Designing a minibinder against a KTSC domain-containing protein

The binder covers a surface formed by helices, neighbouring strands and connecting loops on a KTSC domain-containing protein from Bacillota. The sequence shown may be just one domain of that protein.

Target sequence: MNIVHLEPEEFVNQAFKTSSKITSRIYIVDGKAAVMVYLCQDKNNLYYMDRAQTTKEKQYEIDHMDFYELHAQLYRKIALDQKMREHIN

Starting binder, a helical design of 78 residues: SLDLQAVLDILRTILAIVKDIKANPGNPSDKKTIRTFKIMLRAIRRNLKKHDVDPKVKKEILRLIKEIEKIIKEIEAQ

The two are predicted to dock like this:
Amino acid sequence: MNIVHLEPEEFVNQAFKTSSKITSRIYIVDGKAAVMVYLCQDKNNLYYMDRAQTTKEKQYEIDHMDFYELHAQLYRKIALDQKMREHIN
Amino acid sequence: SLDLQAVLDILRTILAIVKDIKANPGNPSDKKTIRTFKIMLRAIRRNLKKHDVDPKVKKEILRLIKEIEKIIKEIEAQ
Repeated sequence: MNIVHLEPEEFVNQAFKTSSKITSRIYIVDGKAAVMVYLCQDKNNLYYMDRAQTTKEKQYEIDHMDFYELHAQLYRKIALDQKMREHIN
Repeated sequence: SLDLQAVLDILRTILAIVKDIKANPGNPSDKKTIRTFKIMLRAIRRNLKKHDVDPKVKKEILRLIKEIEKIIKEIEAQ
């Protein structure tokens, strides 16, 4: 299953198209920052969007994080969660 | 066909988060979070116009959107 990042407007449009359940997850990035991710899926793709996350860690501000680094971490975390969910039946 | 339960679920999640922001202000990420939610609410309104949505469900979706927008205005007014 492919993991696809969407911007907020694209994610809403996709959710209307796919008629799938929307879920949310919180991932800790760089050991400090909480990033909330919304997910929806069709048969072939798991779509996600991130949002600016409220964090209590003073060492992390999402405005300073590199886009590629953020999404590389999110991709790995989402992929790991997907694999673990496939093993829990 | 369109799964309106998914739309309601995202709106209920957004509502819970904006209530939390109002109750616990001061996080520097809150401004970007609110901007993201505004974009999502506009996209939901647009899609309600483009799709044939059960009037009862459409009314509830719009009620949630208006509640969220009210809270956002309260946050921004402080």

Nothing here was measured, and every structure and outcome comes from a predictive model. Each candidate carries substitutions in the binder and is compared with the parent sequence, the best design up to that point.

1. Problem: Binder Ala6 rests against target Lys21 and Ile22, while binder Asn47 hydrogen-bonds to target Asn13 and touches Phe16. What does Ala6Tyr/Asn47Tyr do? Solution: By the model, the candidate is far less likely to bind, and it has no reliable placement on the target. Two large rings may crowd sites that held small side chains, though either could be responsible.

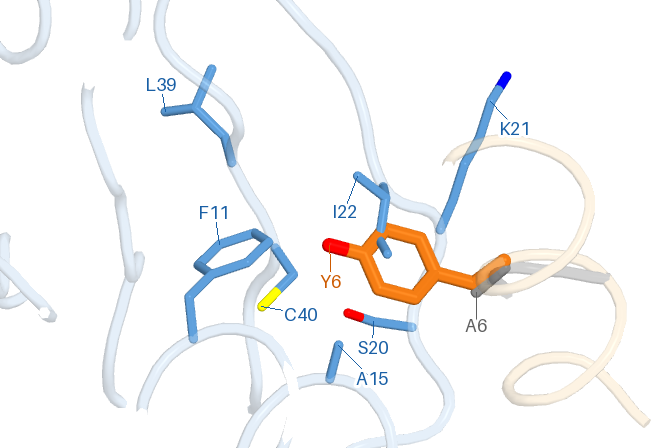
Ala6Tyr near target Ala15, Lys21 and Ile22, overlaid on the parent's pose, with the old side chain gray, the new one orange and target residues blue. These views use one predicted model apiece and draw its polar contacts as dashes; the text counts only contacts that most of the models share.

2. Problem: Ile10, in the binder's first helix, leans on target Ile22, and binder Asn47 meets target Asn13 and Phe16. How does Ile10Phe/Asn47Asp fare? Solution: Predicted binding becomes much less likely, with no trustworthy pose. Aspartate matches asparagine in size but is charged and cannot donate a side-chain hydrogen bond, while phenylalanine may be too broad for position 10.

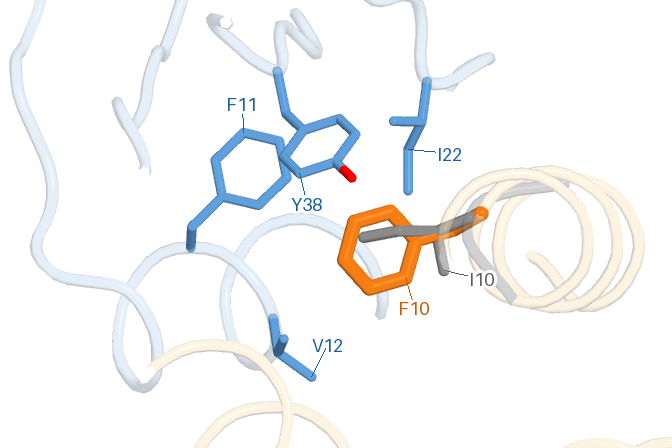
Ile10Phe overlaid on the parent's pose, near target Phe11, Ile22 and Tyr38.

3. Problem: Binder Val7 touches target Phe16, and binder Arg46 forms a salt bridge with target Glu9. What follows from Val7Tyr/Arg46Ala? Solution: The model rates this candidate far less likely to bind and cannot settle on a complex. Crowding beside target Phe16 and loss of the charge pair are both plausible causes.

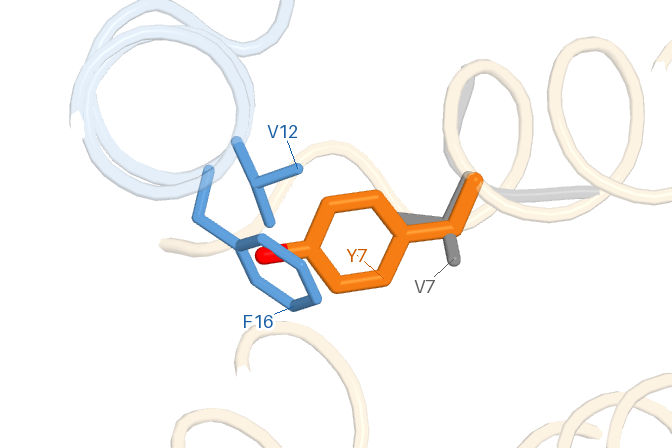
Val7Tyr overlaid on the parent's pose, beside target Val12 and Phe16.

4. Problem: Leu2, in the binder's opening loop, lies against target Phe16, as does binder Asn47 with its hydrogen bond to target Asn13. What is the effect of Leu2Gly/Asn47His? Solution: The computed likelihood of binding falls steeply, and the pose is uncertain. Glycine removes a side chain and adds flexibility, while histidine may not reproduce asparagine's hydrogen-bond geometry.

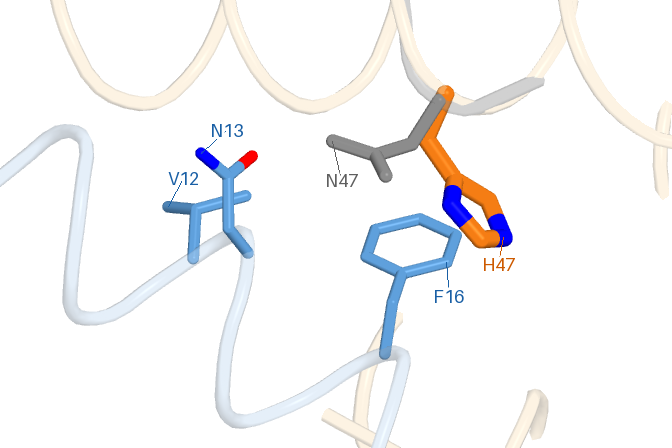
Asn47His overlaid on the parent's pose, with target Val12, Asn13 and Phe16.

5. Problem: Asn27, in a binder loop, grazes target Thr54, Thr55 and Lys56. Ala43, in the second helix, sits on target Val12. How does Asn27Leu/Ala43Ser compare? Solution: It is much less likely to bind, by the model, and no dependable pose emerges. Each substitution may mismatch its surroundings, putting a greasy side chain by a polar loop and a hydroxyl against a nonpolar valine.

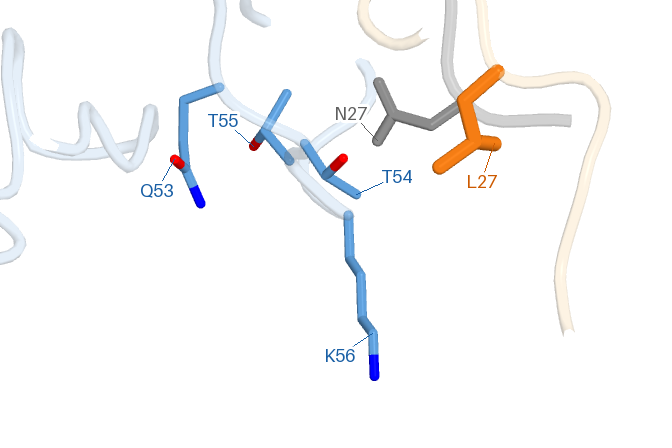
Asn27Leu overlaid on the parent's pose, near target Thr54, Thr55 and Lys56.

6. Problem: Binder Asp3 touches target Ser19 and hydrogen-bonds to it through the backbone, and binder Arg46 pairs with target Glu9. What happens with Asp3Asn/Arg46Leu? Solution: The model finds binding about as likely as before, so the parent sequence stays. Asn3 hydrogen-bonds to the backbone of target Thr18, Leu46 makes no lasting contact, and binder Thr33 stops packing against target Arg51. The salt bridge appears dispensable, at least alongside Asn3.

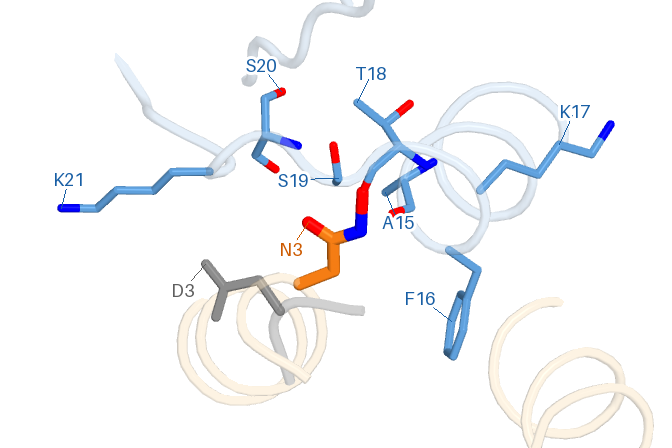
Asp3Asn near target Thr18 and Ser19, with the parent overlaid on the candidate's pose.

7. Problem: In the binder's second helix, Met40 lies against target Val12, Tyr38 and Met49, and Ile44 against target Phe16. What does Met40Leu/Ile44Leu bring? Solution: The candidate is less likely to bind, by the model, and its placement is unreliable. Both positions stay hydrophobic, so shape probably matters: leucine lacks methionine's flexible reach and branches differently from isoleucine.

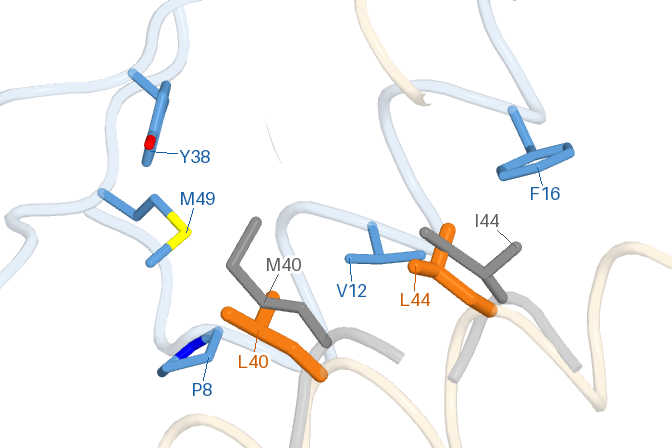
Met40Leu/Ile44Leu with target Val12, Phe16, Tyr38 and Met49.

8. Problem: Binder loop residue Asn24 has no lasting target contact, and Ser29, in the second helix, only brushes target Ala52 and Thr54. What comes of Asn24Phe/Ser29Glu? Solution: The predicted chance of binding is essentially unchanged, and neither substitution is kept. Phe24 makes no steady contact, while Glu29 meets target Gln53. The binder shifts, bringing its Val7, Asp9 and Ile10 against target Ala15, Ile22 and Phe11 respectively, with no evident net benefit.

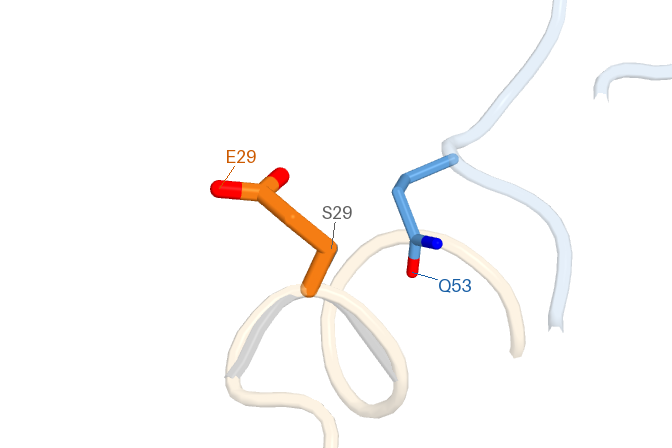
Ser29Glu beside target Gln53, with the parent overlaid on the candidate's pose.

9. Problem: Asp9, in the binder's first helix, has no steady partner, and binder loop residue His51 just grazes target Phe16. How does Asp9Trp/His51Arg fare? Solution: By the model it is more likely to bind, and it becomes the parent sequence. Trp9 packs against target Ile22, and the binder's Arg51 against target Phe16, which binder Leu2 no longer packs against. A broad indole can cover a nonpolar side chain, and arginine can lie along an aromatic ring, so either or both may help.

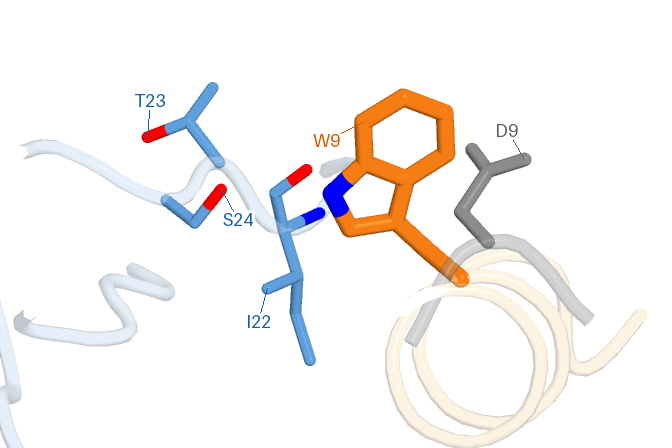
Asp9Trp near target Ile22, Thr23 and Ser24.

10. Problem: Binder Leu2 now only skims target Phe16, and Ile71, in the third helix, makes no regular target contact. What does Leu2Tyr/Ile71Thr do? Solution: The model judges the candidate far more likely to bind, and both substitutions are carried forward. Neither Tyr2 nor Thr71 holds a steady contact with the target, so the contacts do not explain this large gain.

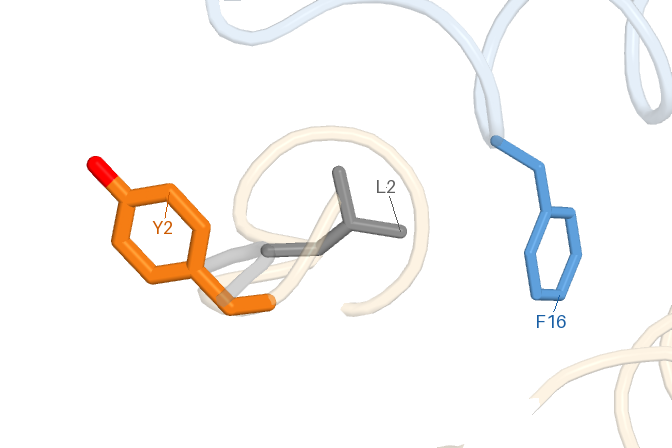
Leu2Tyr near target Phe16.

11. Problem: Binder Ala43 sits against target Glu9 and Val12, and binder Asn47 still meets target Asn13 and Phe16. What is the effect of Ala43Val/Asn47Phe? Solution: Binding is far less likely in the prediction, which yields no credible pose. Valine may overfill a tight spot, and phenylalanine cannot supply the hydrogen bond. Tyrosine, aspartate, histidine and phenylalanine at position 47 have all accompanied large losses, which suggests a specific need for asparagine, although none was tried alone.

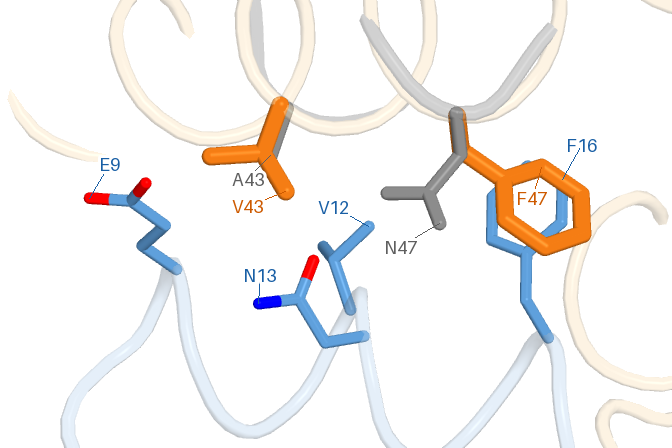
Ala43Val/Asn47Phe overlaid on the parent's pose, with target Glu9, Val12, Asn13 and Phe16.

12. Problem: Leu4, in the binder's opening loop, touches target Phe16, and binder Ala6 lies against target Ala15 and Ile22. What follows from Leu4Val/Ala6Pro? Solution: This pair leaves the binder much less likely to bind, by the model, and without a well-defined position. Valine shortens the reach toward target Phe16, and proline may distort the start of the helix. As with tyrosine earlier, position 6 may have little room for a ring.

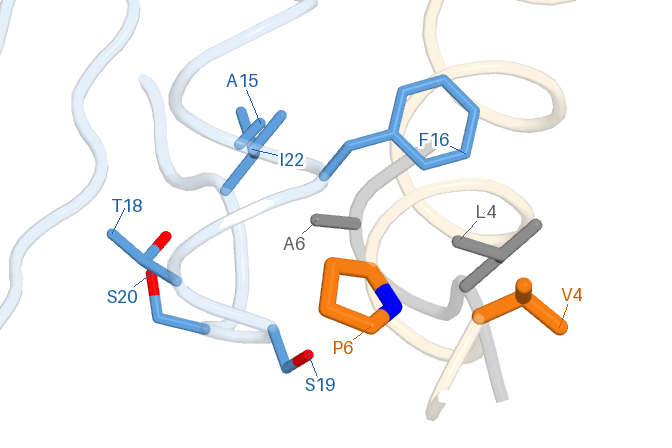
Leu4Val/Ala6Pro near target Ala15, Phe16 and Ile22.

13. Problem: Binder Asn27 now hydrogen-bonds to the backbone of target Thr54, and Leu48, in the second helix, rests on target Phe16. How does Asn27Glu/Leu48Glu compare? Solution: The modelled likelihood of binding drops sharply, and the pose cannot be trusted. Glutamate has no amide to donate a hydrogen bond at position 27, and at position 48 it would set a negative charge against a nonpolar ring. Either could account for the loss.

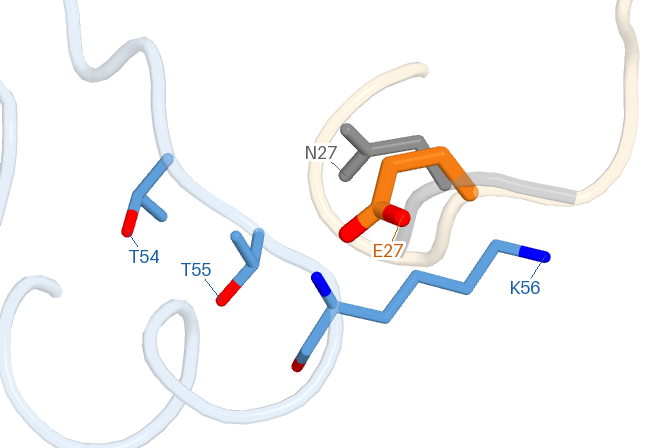
Asn27Glu overlaid on the parent's pose, near target Thr54, Thr55 and Lys56.

14. Problem: Ile17, in the binder's first helix, lightly touches target Tyr38 and Arg51, while binder Thr36 contacts target Pro8. What happens with Ile17Tyr/Thr36Asn? Solution: The candidate is far less likely to bind, according to the model. Tyr17 reaches target Ala52 and Gln53, hydrogen-bonding to the latter's backbone, and Asn36 stays on target Pro8. Binder Ala6 and Val7 leave target Ala15, the former now meeting target Lys21, and binder Ile10 trades target Phe11 for Tyr38. The new hydrogen bond may come at the cost of a well-seated first helix.

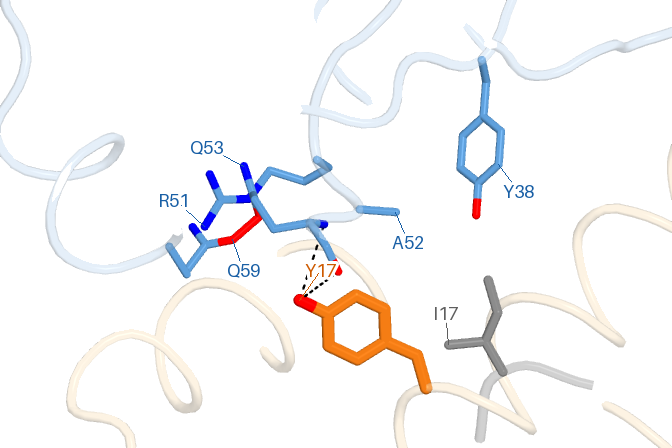
Ile17Tyr among target Tyr38, Arg51, Ala52 and Gln53.

15. Problem: Neither Tyr2 in the binder's opening loop nor Asp20 in its first helix keeps a contact with the target. What does Tyr2Lys/Asp20Glu bring? Solution: Binding becomes more likely, by the model, and this candidate takes over as the parent sequence. Lys2 and Glu20 also lack steady contacts, so the interface offers no explanation. Lysine suits an exposed position and glutamate favors helices more than aspartate does, so the benefit could lie within the binder.

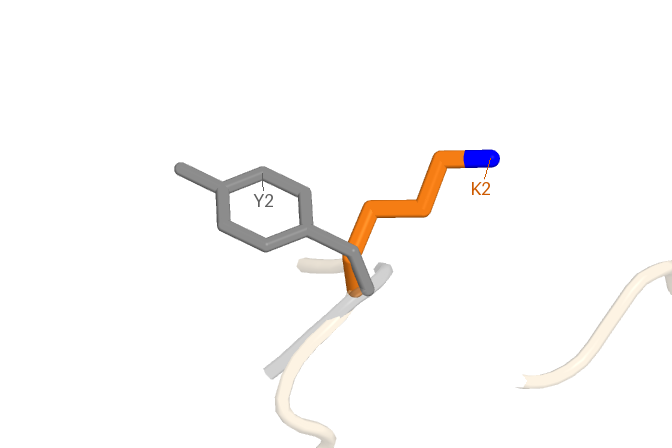
Tyr2Lys, with no target residue near enough to be drawn.

16. Problem: Binder Ile10 packs against target Phe11 and Ile22, and binder Arg46 keeps its salt bridge to target Glu9. How does Ile10Gly/Arg46Glu fare? Solution: The model makes it far less likely to bind and finds no convincing pose. Glycine removes hydrophobic packing and tends to loosen a helix, while Glu46 could repel target Glu9. Together with the phenylalanine candidate, this hints that position 10 needs a medium-sized side chain.

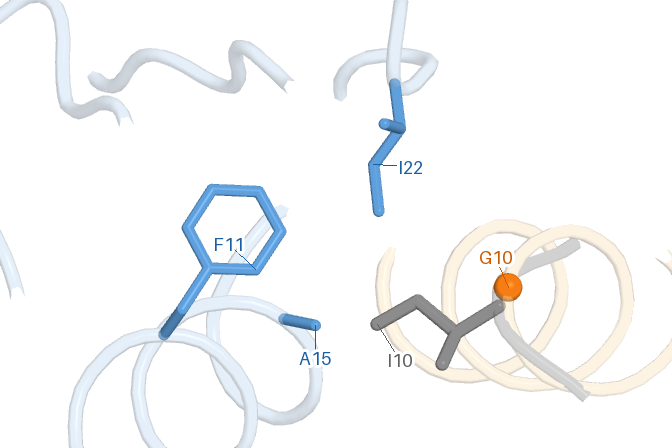
Ile10Gly overlaid on the parent's pose, with target Phe11, Ala15 and Ile22.

17. Problem: Binder Asn27 touches target Thr54 and hydrogen-bonds to its backbone, while binder Ser29 meets target Gln59. What comes of Asn27Gly/Ser29Asp? Solution: Predicted binding is much less likely. Gly27 has no lasting contact, Asp29 merely brushes target Gln53, and the binder shifts. Its Trp9 leaves target Ile22 and Tyr38 for Ser24, and its Ile10 also loses target Ile22. A new backbone hydrogen bond from binder Ser1 to target Thr18 and a contact from binder Phe37 to target Tyr38 do not compensate. Asn27 may anchor this end, since leucine and glutamate there also accompanied large losses.

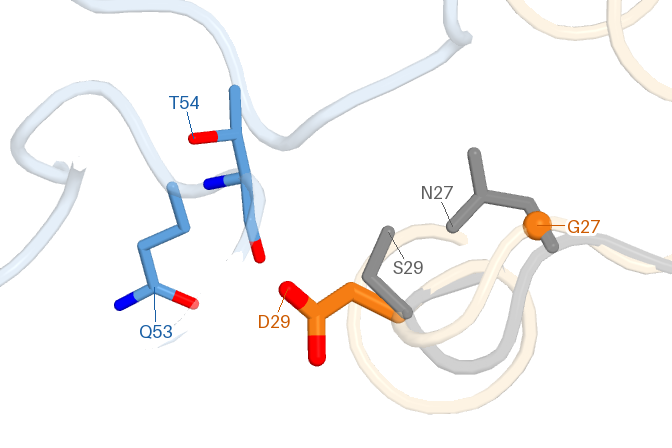
Asn27Gly/Ser29Asp near target Gln53 and Thr54, with the parent overlaid on the candidate's pose.

18. Problem: Binder Ile44 contacts target Val12 and Phe16, and binder Arg46 pairs with target Glu9. What is the effect of Ile44Trp/Arg46Tyr? Solution: By the model, the candidate is far less likely to bind, and its position is unresolved. Since an earlier candidate tolerated losing the salt bridge, suspicion falls more on Trp44. That site may need isoleucine's particular shape, as the leucine candidate also suggested.

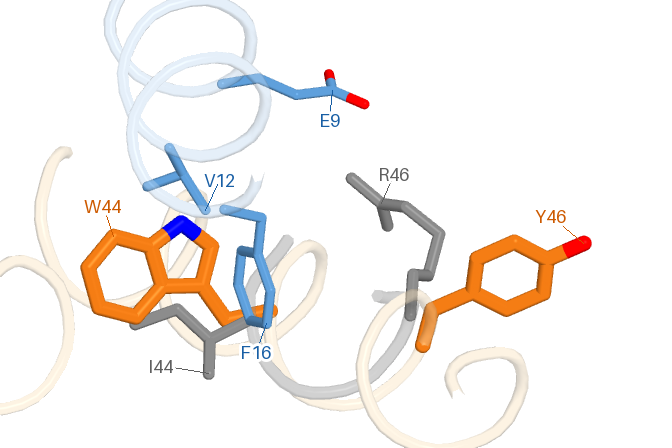
Ile44Trp/Arg46Tyr overlaid on the parent's pose, with target Glu9, Val12 and Phe16.

19. Problem: Binder Val7 rests on target Ala15 and Phe16, and binder loop residue Pro28 skims target Lys56, Gln59 and Tyr60. What does Val7Phe/Pro28Ala do? Solution: The computed chance of binding is far lower. Phe7 keeps both contacts and adds target Ile22, while Ala28 has no steady partner. Binder Ile39 gains target Pro8, but binder Ser1, Ala6 and Trp9 lose target Ser19, Ala15 and Ile22 respectively. The ring may displace its neighbours, as tyrosine may have done earlier, and losing proline could also loosen the loop.

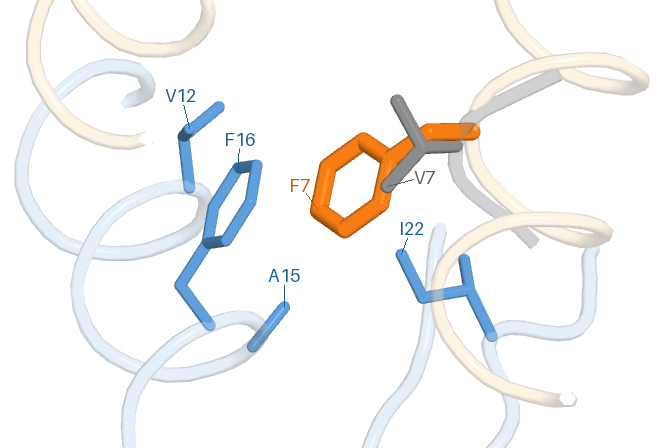
Val7Phe near target Ala15, Phe16 and Ile22, with the parent overlaid on the candidate's pose.

The best design overall is candidate 15, which differs from the start by Leu2Lys/Asp9Trp/Asp20Glu/His51Arg/Ile71Thr. By the model it is far more likely to bind than the starting binder, and its interface is predicted with confidence.

Final binder: SKDLQAVLWILRTILAIVKEIKANPGNPSDKKTIRTFKIMLRAIRRNLKKRDVDPKVKKEILRLIKEIEKTIKEIEAQ

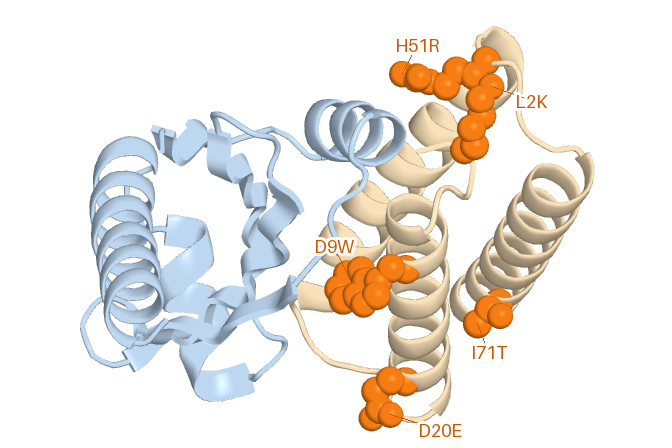
The whole final complex, with the target pale blue, the binder pale orange and the side chains that differ from the start as orange spheres.

The predictions favor close nonpolar packing along the target helix that bears Phe11, Val12, Ala15 and Phe16, and over nearby Ile22. On the binder, that means alanine at 6 and 43, medium aliphatic side chains at 4, 7, 10, 44 and 48, and a flexible methionine at 40 reaching target Pro8, Val12 and Met49. Larger side chains fit at the margins, with Trp9 on target Ile22 and Tyr38 and the binder's Arg51 on target Phe16.

Among polar contacts, the model favors keeping binder Asn47 against target Asn13 and binder Asn27 against the backbone of target Thr54. Binder Lys32 and Arg46 form salt bridges with target Asp63 and Glu9, though the first is untested and the second seems optional. Polar residues at binder positions 2, 20 and 71 accompany better predictions without steady target contact.

The predictions argue against aromatic rings at binder positions 6, 7, 10, 17, 44 and 47, against glycine or proline in the contacting part of the first helix, and against acidic side chains facing target Phe16 or Glu9. Because substitutions always come in pairs here, each of these preferences is an inference.